Interface mutations in a nanobody designed against a dienelactone hydrolase domain protein

The target was a dienelactone hydrolase domain-containing protein from Agaricomycetes: MTTASHMIHNSNAACCSIPPVQSEYTPQGTFKSVGDFKKVYVTGGPSENAIVCVYDIFGYFPQTQQGADIIASTLKTVVYMPDFFEPNAPFPSENFPPTTEEGKKSLQNFFGGTANPGEAVKKLTAFAQTLKSDGAKKVGAYGFCWGGKVTLSAAGESTPLEAVSIIHPAMLSVGDAEKLTVPLGIYISKDEPVDEYIKILDVIAKKPFATKNDNKYYSNM

The starting binder was a 119-residue nanobody: QVKLEESGGGLVQAGRSLRLSCAASEHLFSYIAVGWFRQAPGKERESVAVILNSIGRISYADSVKGRFTISRDNAKKTLYLQMNSLKPEDTAVYYCAAFSLPGGYYESWGQGTQVTVSS

Here is the predicted structure of the unmutated complex.
Amino acid sequence: MTTASHMIHNSNAACCSIPPVQSEYTPQGTFKSVGDFKKVYVTGGPSENAIVCVYDIFGYFPQTQQGADIIASTLKTVVYMPDFFEPNAPFPSENFPPTTEEGKKSLQNFFGGTANPGEAVKKLTAFAQTLKSDGAKKVGAYGFCWGGKVTLSAAGESTPLEAVSIIHPAMLSVGDAEKLTVPLGIYISKDEPVDEYIKILDVIAKKPFATKNDNKYYSNM
Amino acid sequence: QVKLEESGGGLVQAGRSLRLSCAASEHLFSYIAVGWFRQAPGKERESVAVILNSIGRISYADSVKGRFTISRDNAKKTLYLQMNSLKPEDTAVYYCAAFSLPGGYYESWGQGTQVTVSS
């Protein structure tokens, strides 16, 4: 997943755009057990390189599986989407945002346990190590929102990951970028805010591996 | 903390339309979700329409489906609620809200704008 160039993302194209309507999509991959995970979406053919997708707190959705299918076919690689919430369930999307005190406590408990970012970082790291032990030569990762936080945090010292990519970086901090030790691709949609993104790009441009960083605009992601 | 300011409320006859606006001090994509909520006198605040940015989902309360449309203008940092075929039951204070998760759950709310629908 390593890229060798910077690409300037496009500006937002629509004044009053509505987010993409949820489309019907039949995912092309399959579910299987891999390493310590009982439920992993796997797409693409055999490859010496592997990519791990860390999706957001709401679990599998056709859009994220479609993204993995496209990445696998485009890069001619295998993409894994582990269920980071095992043995529990992801947070129900119909319960977000929580507007009652009970709902807010439920979400706090979810981040204190099932979706604890530090625990998710350990799971991602162990999974990448498992893939390498099983024969993958290089393992990269990409993440959405919460998954982006997990992915960037896992890209620090002693990481088994060769490269990371962040999609929808709105939840990232400059501090996360300052800890980065591997090349980073940042990929946004046409509606993503530019200002925070620019601050992050300034930080990563000062890293010793800056010439391998990348960013791109994806109108359909 | 984002500043949110609603406008466009008022008194309107049943069957007519209103468009609410919410000006934000920060980009709306910076939040995991943004939306419109309402609170009628003596009732709990309820969700009206929510954009869940992380998965690209828009959700509406059953009572407003087909009549209300949420949208946003990212360049202007503005969230909209188009309210058509208004009913007296839509009378409420309407709030714009934004939700984020960076180190825990955070929510920011506007001051609200009154919508009154006369029969």

The site centered on the target's Phe58, Phe61 and Phe96–Thr99 loop, beside a helix bearing Lys104, Leu107 and Phe111. Binder Ile32, Ala33, Phe99 and Tyr105 initially gathered around target Phe96, while binder Ser54 hydrogen-bonded to target Asp56 and binder Glu107 formed a salt bridge with target Lys104. Numbering is sequential along each chain, without an antibody scheme. All structures and binding effects were computed rather than measured.

H27Y/A33F/S54K was predicted to be strongly unfavorable for binding, and the starting design remained the parent. No reliable complex emerged. A phenyl ring replacing binder Ala33 may have crowded target Phe96, and lysine may have been too long to reproduce the serine's hydrogen bond to target Asp56.

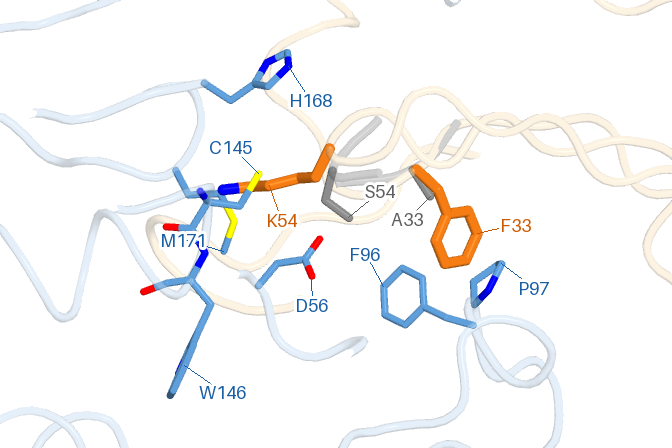
S54K and A33F overlaid on the parent pose near target Asp56 and Phe96, with old side chains gray, new ones orange and target residues blue. Dashes in these pictures mark polar contacts in a single prediction; the discussion ignores those that don't recur across predictions.

Taken as a set, I58L/P102R/G104F appeared to favor modelled binding, and this mutant became the parent. In a shifted pose, binder Leu58 packed against target Pro19, while the new Arg102 and Phe104 only grazed the target. Binder Arg57 gained a salt bridge to target Glu94, and binder Ser54 lost target Asp56. The benefit may have come partly from repositioning.

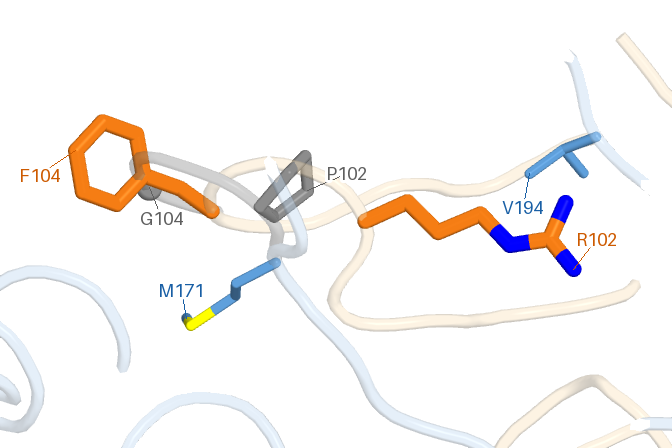
P102R and G104F with target Met171 and Val194.

With F29M/L52F/R57F, predicted target engagement fell far below that of the parent, and the mutant could not be placed with confidence. Binder Phe29 had contacted target Met221, and binder Leu52 target Phe58 and Ser93. Phenylalanine could supply neither of binder Arg57's polar links to target Ser93 and Glu94, one possible contributor.

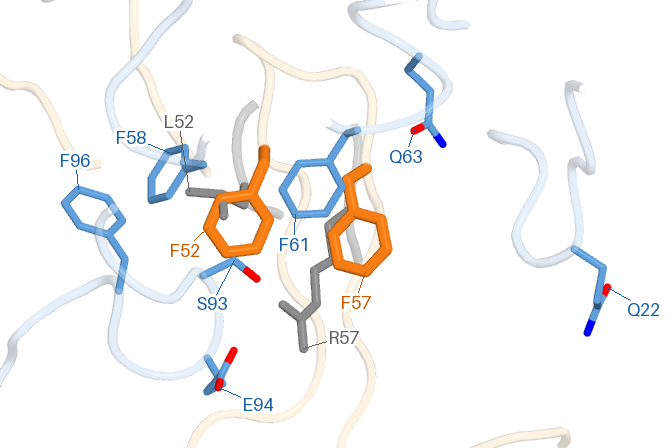
L52F and R57F with target Phe58, Ser93 and Glu94.

F29S/L52N was computed to be favorable for binding and was carried forward. Both polar replacements gave up the packing of their hydrophobic predecessors, and binder Arg57 lost target Ser93 and Glu94, so those links were evidently dispensable. Hydrogen bonds may have compensated: binder Ser54 regained target Asp56, and the backbone of binder Gly56 reached target Gln63.

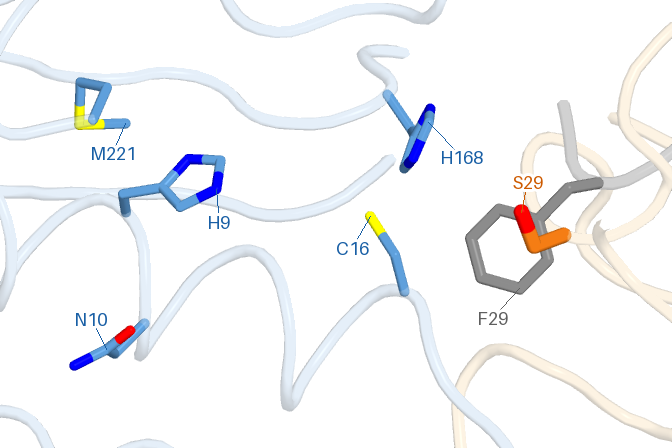
F29S with target Cys16 and Met221.

Together, G56N/L58V/Y105V appeared to disfavor predicted binding severely and gave no dependable pose. Binder Tyr105 had spanned target Phe96, Pro98, Lys104 and Leu107, a surface probably too broad for valine. The other mutations may have disturbed binder Gly56's backbone hydrogen bond and binder Leu58's contact with target Pro20 and Val21.

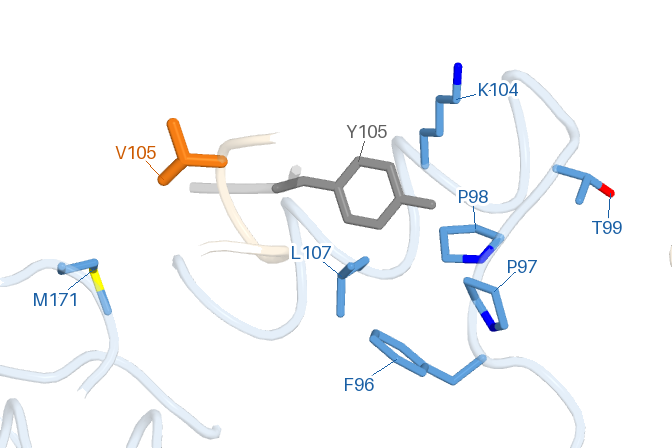
Y105V with target Phe96, Pro98, Lys104 and Leu107.

R102K/F104A/Y105V reduced modelled engagement relative to the parent. The pose moved, and binder Val105 retained only target Pro98, while binder Ala104 no longer reached target Phe111. Binder Lys102 hydrogen-bonded to the backbone of target Asp191 but lacked arginine's salt bridge to target Glu192. Removing two aromatic rings plausibly left hydrophobic surface uncovered.

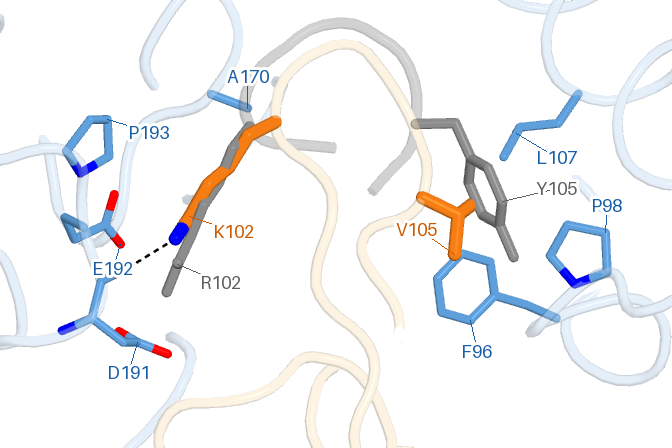
Y105V and R102K with target Pro98, Asp191 and Glu192.

S54N/G56A/Y105F was favorable for predicted binding and became the parent. Binder Asn54 kept the hydrogen bond to target Asp56, and binder Ala56 packed against target Gln63 in place of glycine's backbone bond. Binder Phe105 held target Phe96, Pro98 and Leu107, the last now also contacted by binder Phe104. The tyrosine hydroxyl thus seemed unnecessary, although no mutation was tested alone.

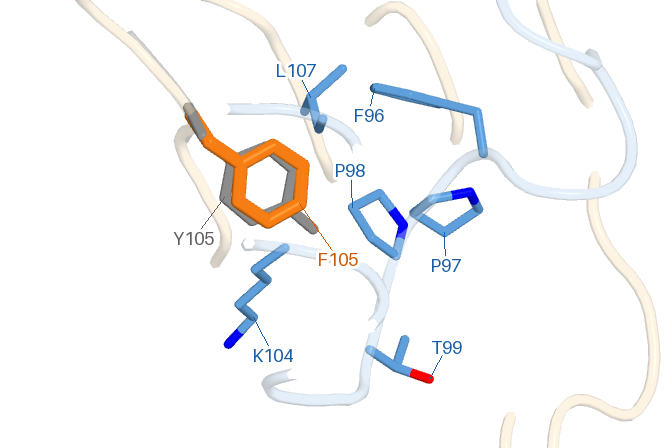
Y105F with target Phe96, Pro98 and Leu107.

As a pair, F104D/E107D appeared to disfavor computed binding strongly. The pose shifted, and binder Asp104 lost the ring's contacts with target Leu107, Gln108 and Phe111, whereas binder Asp107 preserved the salt bridge to target Lys104. Placing a carboxylate opposite a largely nonpolar helix face was a likely cost.

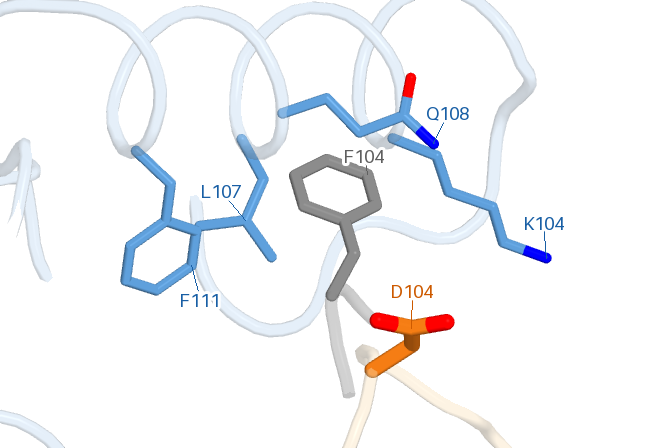
Binder F104D with target Leu107, Gln108 and Phe111.

For A33M/G103N, expected engagement was greatly reduced. Binder Met33 touched target Pro97 as well as Phe96, but binder Val50, Phe104 and Trp109 lost target Pro97, Leu107 and Thr99, respectively. The longer side chain may have wedged the surfaces apart. Binder Asn103 made no stable contact and could have restricted a CDR3 conformation that glycine allowed.

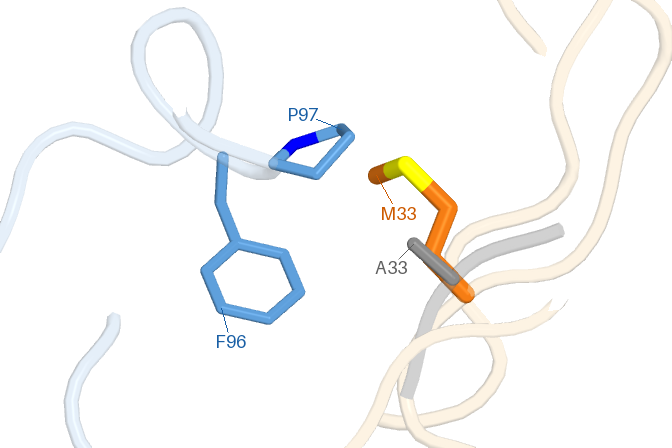
A33M with target Phe96 and Pro97.

A33S/L58I/F105H was predicted to be highly unfavorable for binding. In an altered pose, binder His105 had no lasting contact, binder Ser33 lost target Phe96, and binder position 58 stayed off the interface. The backbone hydrogen bond between binder Leu101 and target Met171 also disappeared. More polar side chains probably suited the surroundings of target Phe96 poorly.

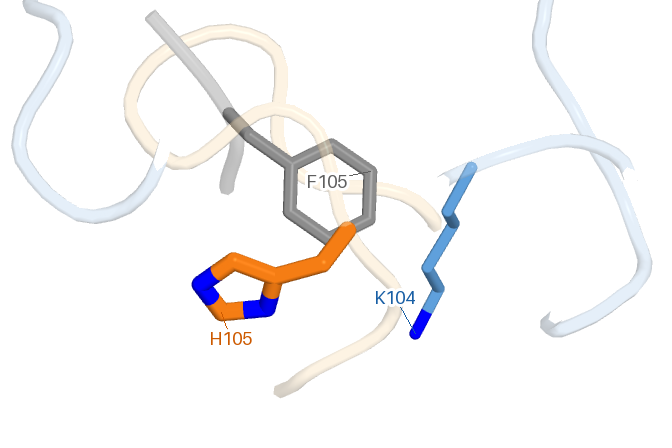
F105H near target Lys104, with the parent overlaid on the mutant pose.

In combination, A33S/F99N/L101S appeared to weaken modelled binding sharply, leaving no credible complex. In the parent, binder Ala33 and Phe99 lay against target Phe96, and binder Leu101 against target Phe111 and Ala170. Making all three polar presumably stripped much of the interface's hydrophobic center.

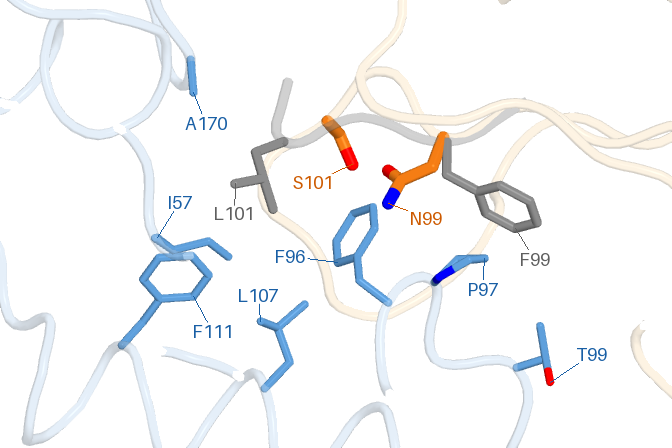
L101S and F99N overlaid on the parent pose near target Phe96, Pro97, Phe111 and Ala170.

Predicted engagement with S29T/Y31F was comparable to that of the parent, which was retained. Binder Ser29 had only brushed target Cys15, and neither Tyr31 nor the two replacements touched the target consistently, which may explain the tolerance. A new salt bridge between binder Lys77 and target Asp191 brought no evident net gain.

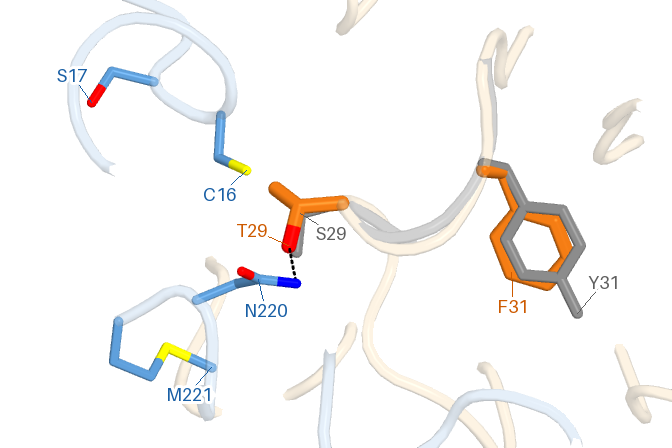
S29T and Y31F with target Cys16, Ser17, Asn220 and Met221.

E26D/L101F/F105Y was very unfavorable for computed binding. Binder Phe101 kept target Phe111 but lost target Ala170 and the backbone bond to target Met171. Binder Tyr105 regained target Lys104, binder Phe104 lost target Leu107, and binder position 26 remained peripheral. Since earlier parents carried Tyr105, a poor fit at position 101 was plausible, though the reversion may have contributed.

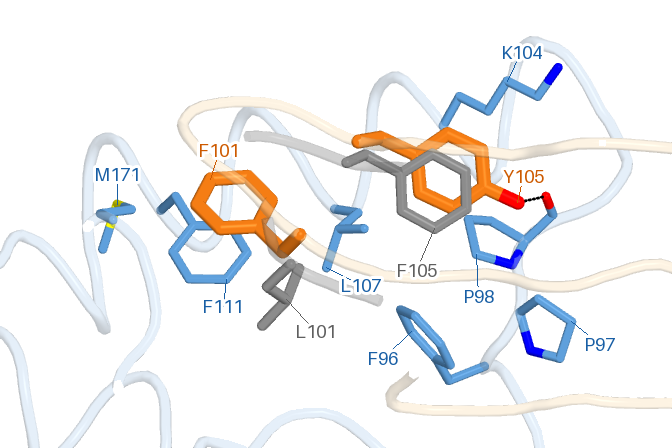
L101F and F105Y with target Phe96, Leu107, Phe111 and Met171.

Taken together, N54H/F99N/L101F appeared to disfavor predicted binding heavily, and no trustworthy pose was found. Binder Phe99's ring, which had covered target Phe96 and Pro97, was again removed. The bulkier residues at binder positions 54 and 101 may also have disrupted the hydrogen bonds to target Asp56 and Met171.

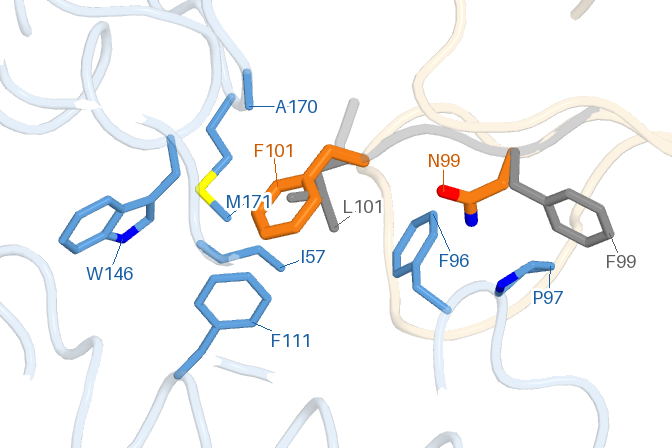
L101F and F99N overlaid on the parent pose near target Phe96, Pro97, Phe111 and Met171.

I55V/A56G/L101Y lowered expected engagement relative to the parent. Binder Tyr101 reached further, hydrogen-bonding to target Asp56 and the backbone of target Trp146, but forfeited the bond to target Met171. Binder Val55 kept target Phe58 and Phe61, while binder Gly56 lost target Gln63 and binder Phe104 lost target Leu107 and Gln108. These losses apparently outweighed the tyrosine's new contacts.

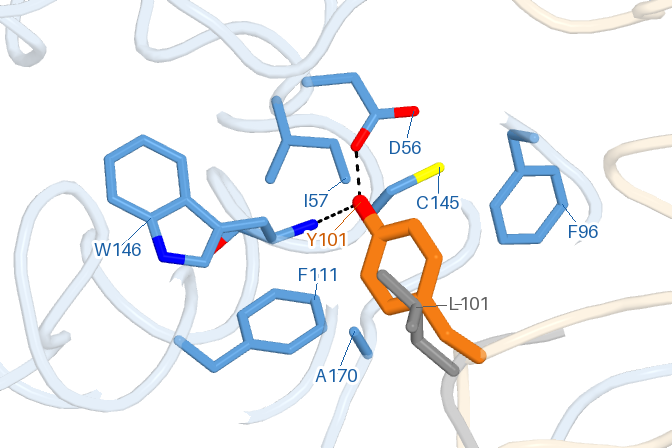
L101Y with target Asp56, Phe111, Trp146 and Ala170.

The best design, predicted to bind far better than the start, carried F29S/L52N/S54N/G56A/I58L/P102R/G104F/Y105F: QVKLEESGGGLVQAGRSLRLSCAASEHLSSYIAVGWFRQAPGKERESVAVINNNIARLSYADSVKGRFTISRDNAKKTLYLQMNSLKPEDTAVYYCAAFSLRGFFYESWGQGTQVTVSS

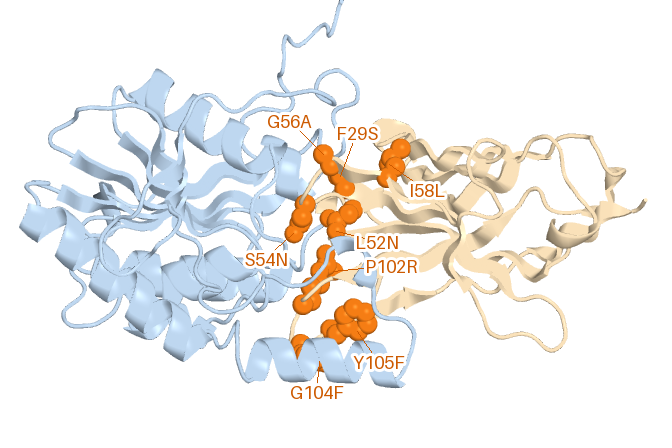
The whole final complex, with the target pale blue, the binder pale orange and side chains that differ from the start as orange spheres.

Overall, the predictions favored a hydrophobic CDR3. Binder Phe99 and Phe105 covered the target's Phe96–Pro98 loop, and binder Phe104 lay along target Leu107, Gln108 and Phe111. Leucine at binder position 101 fitted target Phe111 and Ala170 while its backbone bonded to target Met171. Outside CDR3, the favored binder kept a small Ala33 against target Phe96, with aliphatic Ile32 and Ile55 against target Phe58.

Around this center, the models favored a compact hydrogen-bond donor at binder position 54 for target Asp56, binder Ala56 and Arg57 at target Gln63, binder His27 at target Asp191, and an acidic binder residue 107 for target Lys104. Because the mutations came in groups, the features to avoid remain inferences: bulk or polarity at binder position 33, aromatic or small polar residues at 101, and small or strongly polar replacements for the rings at 99, 104 and 105.